Side-chain substitutions in a nanobody designed against KhpA

The chosen site on the bacterial RNA-binding protein KhpA mixes arginines with aliphatic side chains across helices, strands and loops. A binder there must cover nonpolar surface without leaving charged groups buried and unpaired. All structures and binding outcomes below came from a predictive model, not from measurement.

Target sequence: MTTTSSGLVTMLETLVKAFVDHPDSVQASEGSRLDALVVELKVDPEDLGRVIGRQGRTARALRTLVGLAGQKTGKRIILQILE

Starting nanobody, the initial lead: QVQLQESGGGLVQAGGSLRLSCAASGSIFGIVDEGWYRQAPGKQRELVAAISSDGNILYANSVKGRFTISRDNAANTVYLQMNSLKPEDTAVYYCNVYIERRGLTIHEYWGQGTQVTVSS

Here is the predicted structure of the unmutated complex.
């Protein structure tokens, strides 16, 4: 079952779209890299501050959630927030 | 700049134990995931174990029950305790970290490797 790629990406996009000013610019994708699942998140540049949050707190929360959601894949889960 | 130094490799008989260390230094704030890979001659590098900054631990199926990854936060050091070693565990072991900078960019850093040789 390969739903982990679409499910994780969909979860992340849905969550991020809920709190940014430009939800239509939110894009997430994933790829493999040496047994790691790298999830990439792209947002409107004006939303980067909101996605990162004060002292990086929002970004760390997103990394924690993505890591938890991806645990059943058996892979390292790395969230890359693109600017 | 980040530097990773592996140590603890060597020659050991099958059934023996080794403890690998990976000490991180330099601009190490923001580590989000640390791991051990290994590469045998002629083979692709493969994940052995990983530990995230929030404590999630992952093992390759081939090492579960024999290897334990752990982290000493005060020493910025990750350990790999390798018990019940087999000749198939012979490889160069590399530590690896992912570092986040200002929430945006993930940077990947590798150590230079330490040889583990398990004789039958």
């Amino acid at each position: 079952m390969t739903t982990t790629s679409s499910g994780l990406v969909t979860m992340l996009e849905t969550l991020v779209k809920a709190f940014v000013d430009h939800p239509d610019s939110v894009q997430a994708s994933e790829g493999s890299r040496l047994d790691a699942l790298v999830v990439e998140l792209k947002v409107d540049p004006e939303d980067l501050g909101r996605v990162i949050g004060r002292q990086g707190r929002t970004a760390r929360a997103l990394r924690t959630l993505v890591g938890l959601a991806g645990q059943k894949t058996g892979k390292r889960i790395i969230l890359q927030i693109l600017e | 700049q980040v530097q990773l130094q592996e140590s603890g490799g060597g020659l050991v008989q099958a059934g023996g134990s080794l403890r690998l260390s990976c000490a991180a230094s330099g601009s190490i704030f923001g580590i989000v995931d640390e791991g051990w890979y290994r590469q045998a001659p002629g083979k692709q590098r493969e994940l052995v174990a990983a530990i995230s900054s929030d404590g999630n631990i992952l093992y390759a199926n081939s090492v579960k029950g024999r290897f334990t990854i752990s982290r000493d936060n005060a020493a910025n050091t990750v350990y790999l305790q390798m018990n019940s070693l087999k000749p198939e565990d012979t490889a160069v072991y590399y530590c690896n970290v992912y570092i986040e900078r200002r929430g945006l960019t993930i940077h990947e850093y590798w150590g230079q490797g330490t040889q583990v040789t398990v004789s039958s």

Numbering is sequential along each chain rather than by antibody convention. Substituted residues belong to the binder, and their contact partners to the target.

Trial 1 introduced D33W/E34D/L104Q. In CDR1, Asp33 formed a salt bridge with target Arg76 and packed against Ile78, while Glu34 grazed Arg76; in CDR3, Leu104 contacted Ile52, Ile81 and Glu83. The predicted effect on binding was unfavorable. Trp33 touched Arg76 and Ile78 and hydrogen-bonded to the Ile77 backbone, Asp34 had no steady partner, and Gln104 met Ile52, Ala59 and Arg63. Losing the salt bridge may have outweighed these gains.

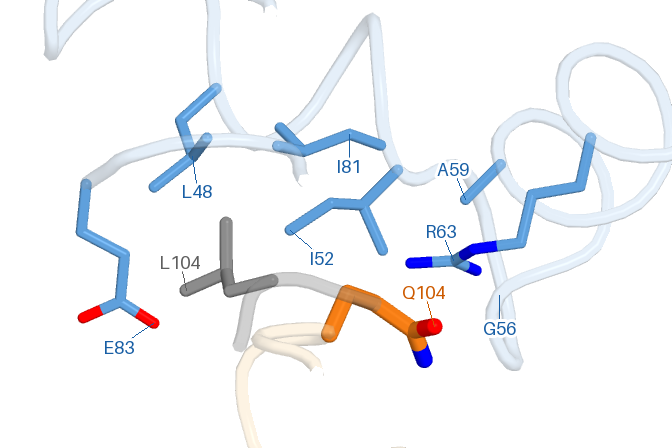
L104Q near target Ile52, Ala59 and Arg63, with the old side chain gray, the new one orange and target residues blue. Dashes in these pictures mark polar contacts in a single prediction; the text goes by what most predictions agree on, which may be fewer bonds.

Trial 2 tested N56Q/N96Y/L104Y. Asn56 in CDR2 brushed Gly67, Leu68 and Gln71, Asn96 in CDR3 hydrogen-bonded to Arg76, and Leu104 lay against Ile52, Ile81 and Glu83. With these substitutions, predicted binding held about steady, and the lead was unchanged. Gln56 stayed peripheral, Tyr96 still hydrogen-bonded to Arg76, and Tyr104 covered Leu48, Ile52 and Ile81, suggesting that the original roles were largely preserved.

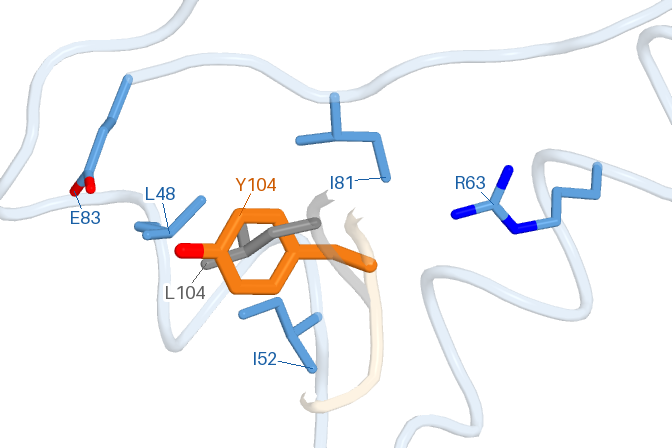
L104Y near target Leu48, Ile52 and Ile81.

Trial 3 made T105Y/I106L in CDR3, where Thr105 skimmed Gln80 and Ile81, and Ile106 packed against Ile78 and Gln80. Per the model, the pair probably raised affinity, and the variant became the current lead. Tyr105 rested on Gln80 and Leu82, while Leu106 contacted Arg63 and Gln80, forming a backbone hydrogen bond with the latter. The broader ring and the new bond plausibly secured the loop along the target strand.

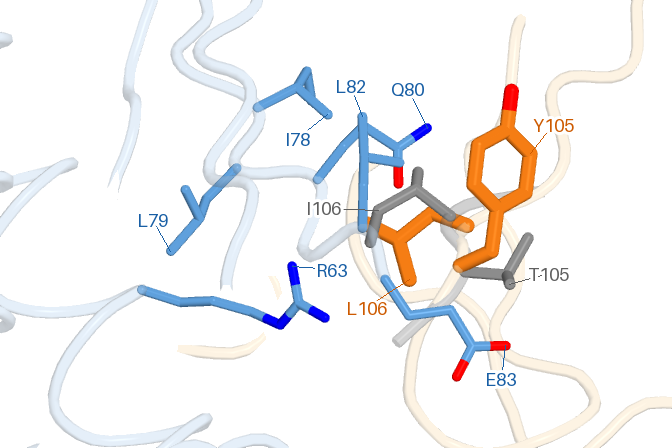
T105Y/I106L near target Arg63, Gln80 and Leu82.

Trial 4 applied E34Q/Y98L/L106W. Glu34 was marginal, Tyr98 in CDR3 lay across Arg76 and Ile78, and Leu106 engaged Arg63 and Gln80. The combination was predicted to destabilize binding. Gln34 remained marginal, Leu98 kept only Ile78, and Trp106 had no steady contact. Losing the ring against Arg76, the bond to Gln80, or both could explain the decline.

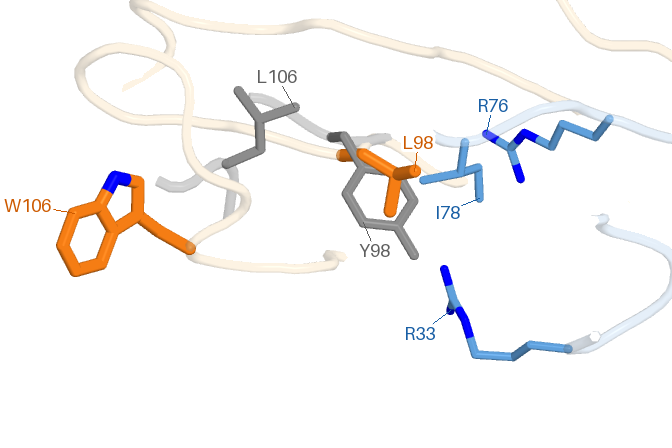
Y98L/L106W near target Arg33, Arg76 and Ile78, with the old binder overlaid on the new pose.

Trial 5 examined Y98R/L106I, replacing the ring on Arg76 and Ile78 and the leucine on Arg63 and Gln80. Computationally, this variant bound far less favorably than the current lead. No reliable binding geometry emerged. Because the starting design accommodated Ile106, suspicion fell on Arg98, which would bring positive charge close to target Arg76.

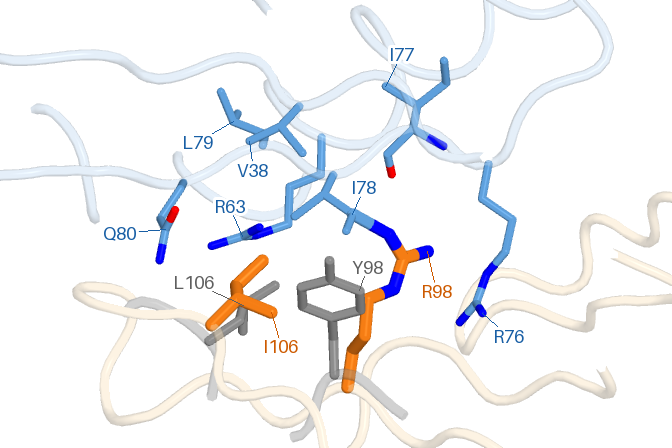
Y98R/L106I near target Arg63, Arg76, Ile78 and Gln80.

Trial 6 evaluated N96F/Y105W. Asn96 hydrogen-bonded to Arg76, and Tyr105 contacted Gln80 and Leu82. The model judged the pair strongly detrimental and could not place the binder with confidence. Phenylalanine lacks the hydrogen-bonding group that asparagine and tyrosine offered Arg76, although the bulk of Trp105 might also have interfered.

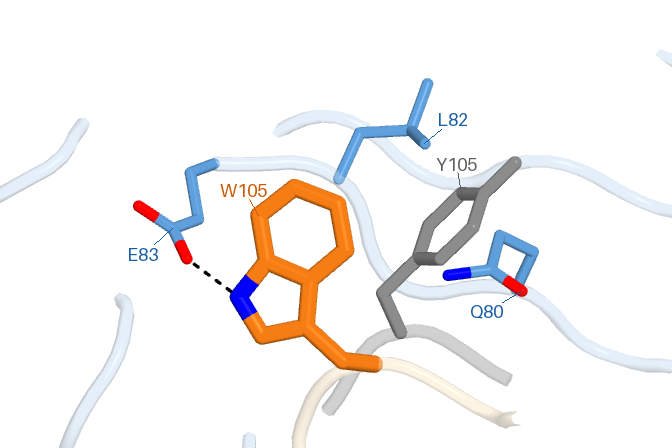
Y105W near target Gln80, Leu82 and Glu83.

Trial 7 introduced L58A/N96G/Y98L. Leu58 in CDR2 packed against Gly74, Lys75 and Arg76, and both Asn96 and Tyr98 engaged Arg76. The predicted effect was highly unfavorable, and the complex was poorly defined. Shrinking these side chains together probably dismantled much of the enclosure around that arginine.

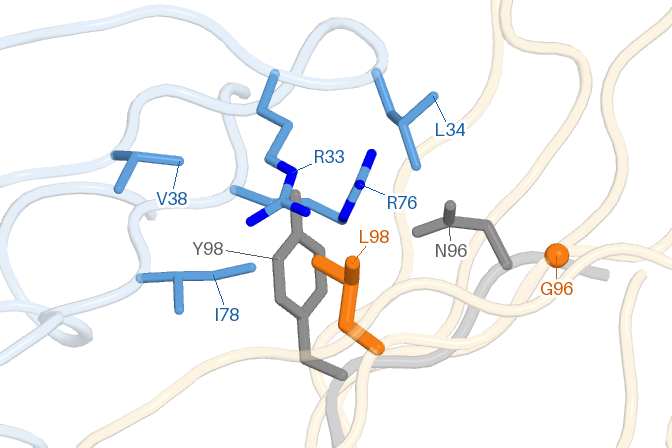
N96G/Y98L near target Leu34, Arg76 and Ile78.

Trial 8 tested D33L/E34G/G35E in CDR1. Asp33 paired with Arg76 and touched Ile78, whereas Glu34 and Gly35 only grazed Arg76. With these substitutions, predicted binding declined sharply, leaving no dependable pose. Leucine cannot form the salt bridge, and glutamate may not have fitted the space left by glycine.

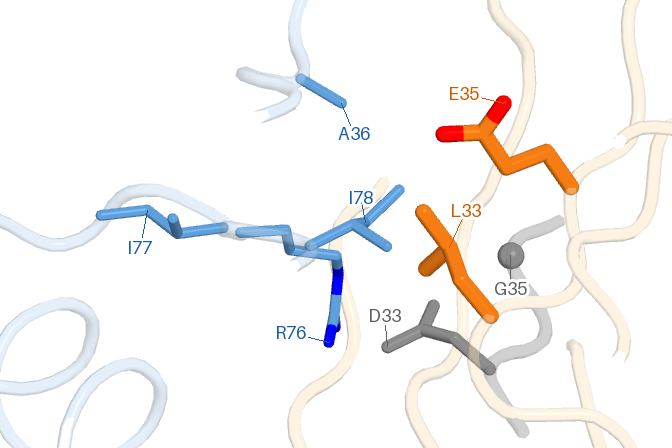
D33L/G35E near target Arg76, Ile77 and Ile78.

Trial 9 made A50Q/L58E/L106S. Ala50 in CDR2 abutted Arg76, Leu58 covered Gly74 through Arg76, and Leu106 engaged Arg63 and Gln80. Per the model, affinity probably fell steeply, and the binder's placement was uncertain. Polar replacements in CDR2 may have spoiled close nonpolar packing, even though glutamate complements the nearby positive charges.

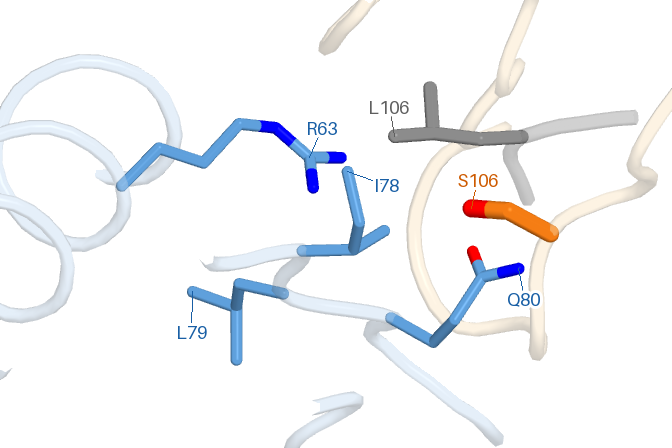
L106S near target Arg63 and Gln80, with the variant overlaid on the earlier design's pose.

Trial 10 applied Y98T/L104K. Tyr98 covered Arg76 and Ile78, and in the current lead Leu104 rested on helical Leu48 and Ile52. The pair was predicted to be strongly destabilizing, with no credible docked arrangement. Threonine offers far less surface than tyrosine, and lysine might have been repelled by target Arg63.

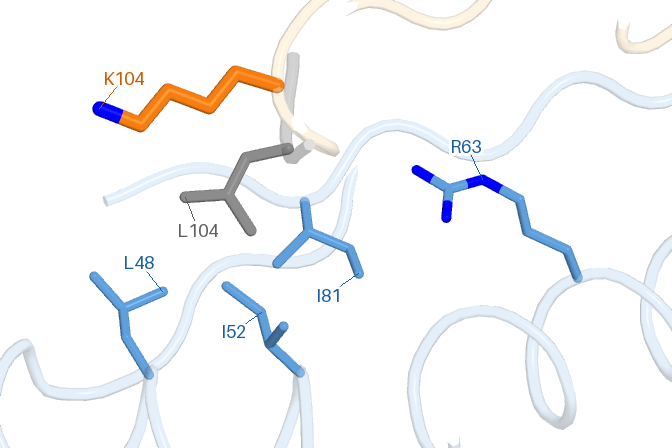
L104K near target Leu48, Ile52 and Arg63.

Trial 11 examined G35V/L104P/Y105W. Gly35 skimmed Arg76, Leu104 contacted Leu48 and Ile52, and Tyr105 contacted Gln80 and Leu82. Computationally, the variant bound much less favorably than the current lead, and its pose was unresolved. Proline could have distorted CDR3, or the larger residues at 35 and 105 could have caused crowding.

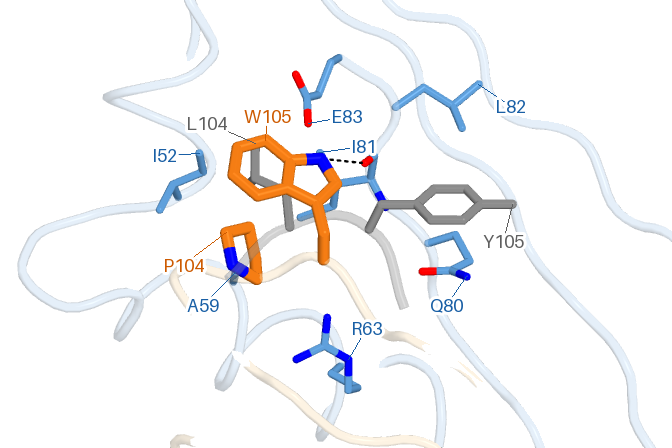
L104P/Y105W near target Ile52, Arg63, Gln80 and Leu82.

Trial 12 evaluated Y98D/G103L/L104M in CDR3. Tyr98 lay on Arg76 and Ile78, Gly103 had no steady partner, and Leu104 touched Leu48 and Ile52. The computed verdict was strongly detrimental. Asp98 formed salt bridges with target Arg33 and Arg76, Leu103 reached Ile52, and Met104 met Ile52, Gly56 and Ala59. However, binder Tyr37 lost its packing on Arg76, and Tyr105 left Gln80 and Leu82. Added charge pairing apparently did not compensate for lost aromatic packing.

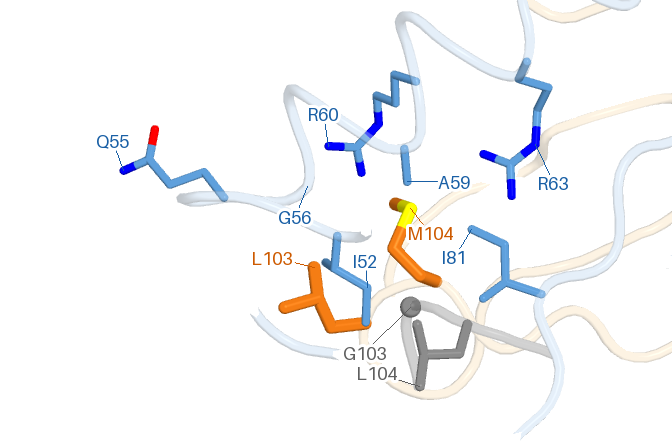
G103L/L104M near target Ile52, Gly56 and Ala59.

Trial 13 introduced D54Y/N56D/Y98S. In CDR2, Asp54 brushed Thr64 and Asn56 brushed Gln71, while Tyr98 packed against Arg76 and Ile78. The predicted effect was very unfavorable, and no trustworthy complex resulted. Removal of the ring was the likeliest cause, since the other positions made little contact.

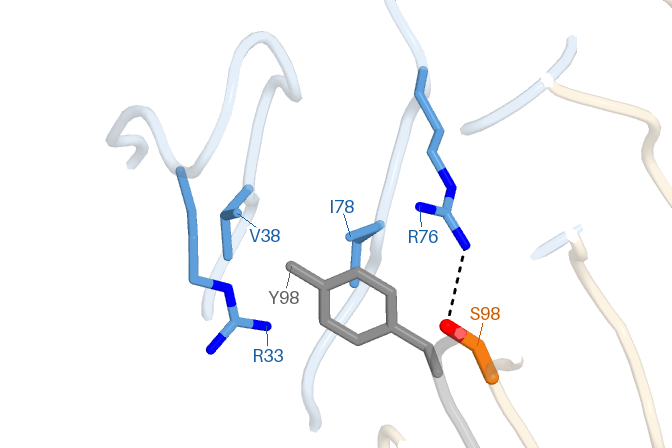
Y98S near target Arg33, Arg76 and Ile78.

Trial 14 tested A50R/D54E/L58M in CDR2. Ala50 abutted Arg76, Asp54 skimmed Thr64, and Leu58 covered Gly74 through Arg76. With these substitutions, predicted binding declined severely, and the orientation became uncertain. Arg50 would put a long, positive side chain against target Arg76, plausibly causing both crowding and repulsion.

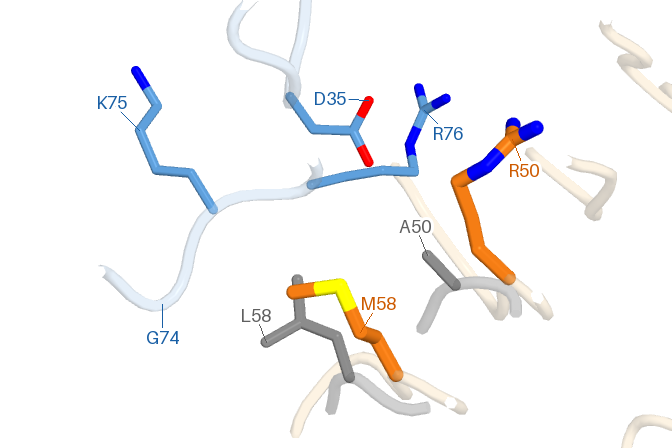
A50R/L58M near target Asp35, Lys75 and Arg76.

Trial 15 made D33P/L104F. Asp33 engaged Arg76 and Ile78, and Leu104 touched Leu48 and Ile52. Per the model, affinity probably dropped greatly, with no well-defined pose. An aromatic residue at 104 had been accommodated in trial 2, so proline, which removes the charge and restricts the backbone, was the stronger suspect.

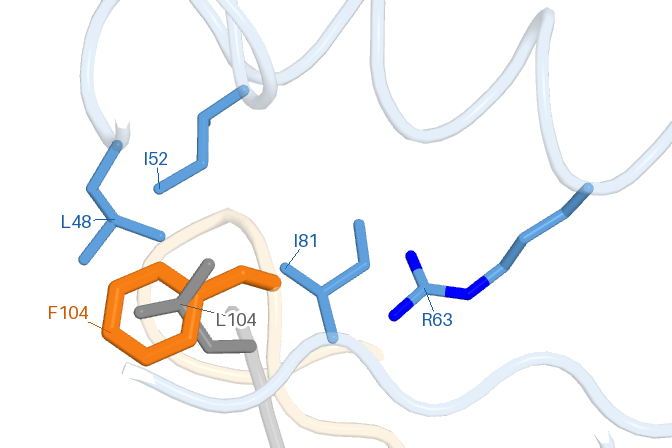
L104F near target Leu48, Ile52 and Ile81.

Trial 16 applied E34V/L58I/L104S. Glu34 grazed Arg76, Leu58 covered Gly74 through Arg76, and Leu104 rested on Leu48 and Ile52. The combination was predicted to stabilize binding and became the current lead. Val34 stayed marginal, Ile58 kept the same partners, and Ser104 touched Ile52 and made a backbone hydrogen bond with Arg63. Binder Asn96 and framework Leu47 gained backbone hydrogen bonds with Arg76 and Asp35, respectively. A small resettling of the interface may have helped, but no single substitution could be credited.

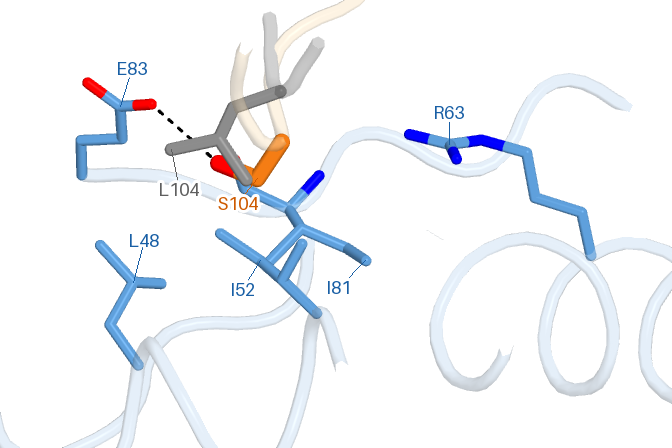
L104S near target Leu48, Ile52 and Arg63.

Trial 17 examined I58L/Y98L/G103R. Ile58 covered Gly74 through Arg76, Tyr98 packed on Arg76 and Ile78 and now hydrogen-bonded to Arg33, and Gly103 skimmed Ile52 and Glu83. Computationally, the variant bound less favorably than the current lead. Leu58 kept those partners and Arg103 hardly reached Ile52, but Leu98 retained only Ile78, and binder Glu100 lost a salt bridge with Arg60. The missing tyrosine again offered a likely explanation.

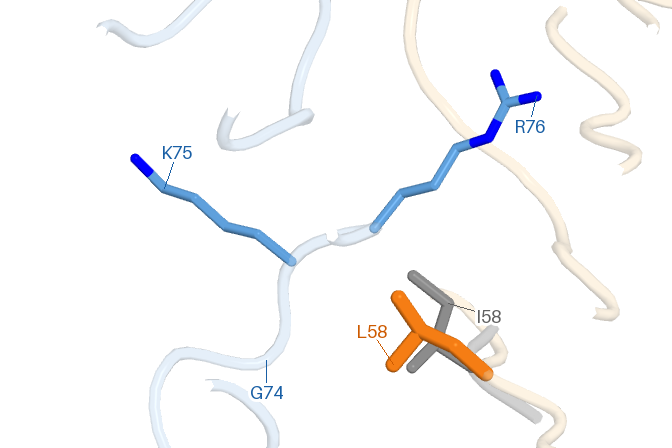
I58L near target Gly74, Lys75 and Arg76.

Trial 18 evaluated I58L/G103R/L106G. Ile58 covered Gly74 through Arg76, Gly103 skimmed Ile52 and Glu83, and Leu106 touched Arg63 and made a backbone hydrogen bond with Gln80. The computed verdict was beneficial, and the variant became the current lead. Leu58 contacted Lys75 and Arg76, and Arg103 packed on Leu48 and hydrogen-bonded to the Pro45 backbone. Gly106 preserved the Gln80 bond, while binder Tyr105 gained Ala59, Arg60 and Arg63. Removing the leucine side chain may have let that ring settle against the helix.

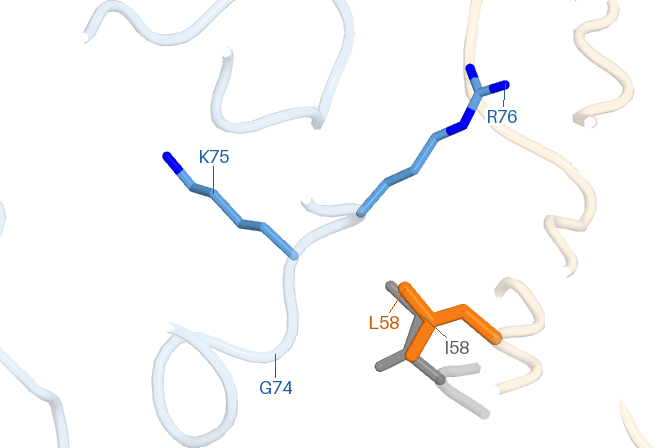
I58L beside target Gly74, Lys75 and Arg76.

The best design overall was that of trial 18, which carried E34V/G103R/L104S/T105Y/I106G relative to the start. It was predicted to bind far better than the starting nanobody, with a confidently modelled interface.

Final sequence: QVQLQESGGGLVQAGGSLRLSCAASGSIFGIVDVGWYRQAPGKQRELVAAISSDGNILYANSVKGRFTISRDNAANTVYLQMNSLKPEDTAVYYCNVYIERRRSYGHEYWGQGTQVTVSS

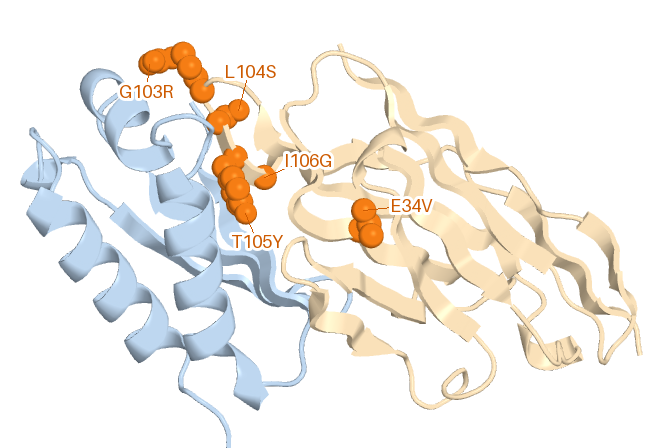
The final complex, with the target pale blue, the binder pale orange and side chains differing from the start as orange spheres.

Taken together, the predictions favored enclosing target Arg76 with an acidic residue at binder position 33, a hydrogen-bonding side chain at 96, tyrosine at 98, alanine at 50 and leucine or isoleucine at 58. Around this core, framework Tyr37, Leu47 and Trp110 held the target's Leu34–Asp35 loop, while binder Asp33, Glu100 and Glu108 paired with target Arg63, Arg60 and Arg33, respectively.

At the CDR3 tip, the predictions favored arginine at 103, serine at 104, tyrosine at 105 and glycine at 106 in combination, with the ring against the helix and backbone hydrogen bonds to target Gln80 and Ile81. They disfavored every variant that replaced Asp33 or Tyr98, enlarged Gly35 or Ala50, or put tryptophan at 105 or 106, and added positive charge beside Arg76 appeared best avoided. Because substitutions always came in groups, these individual preferences remained inferences.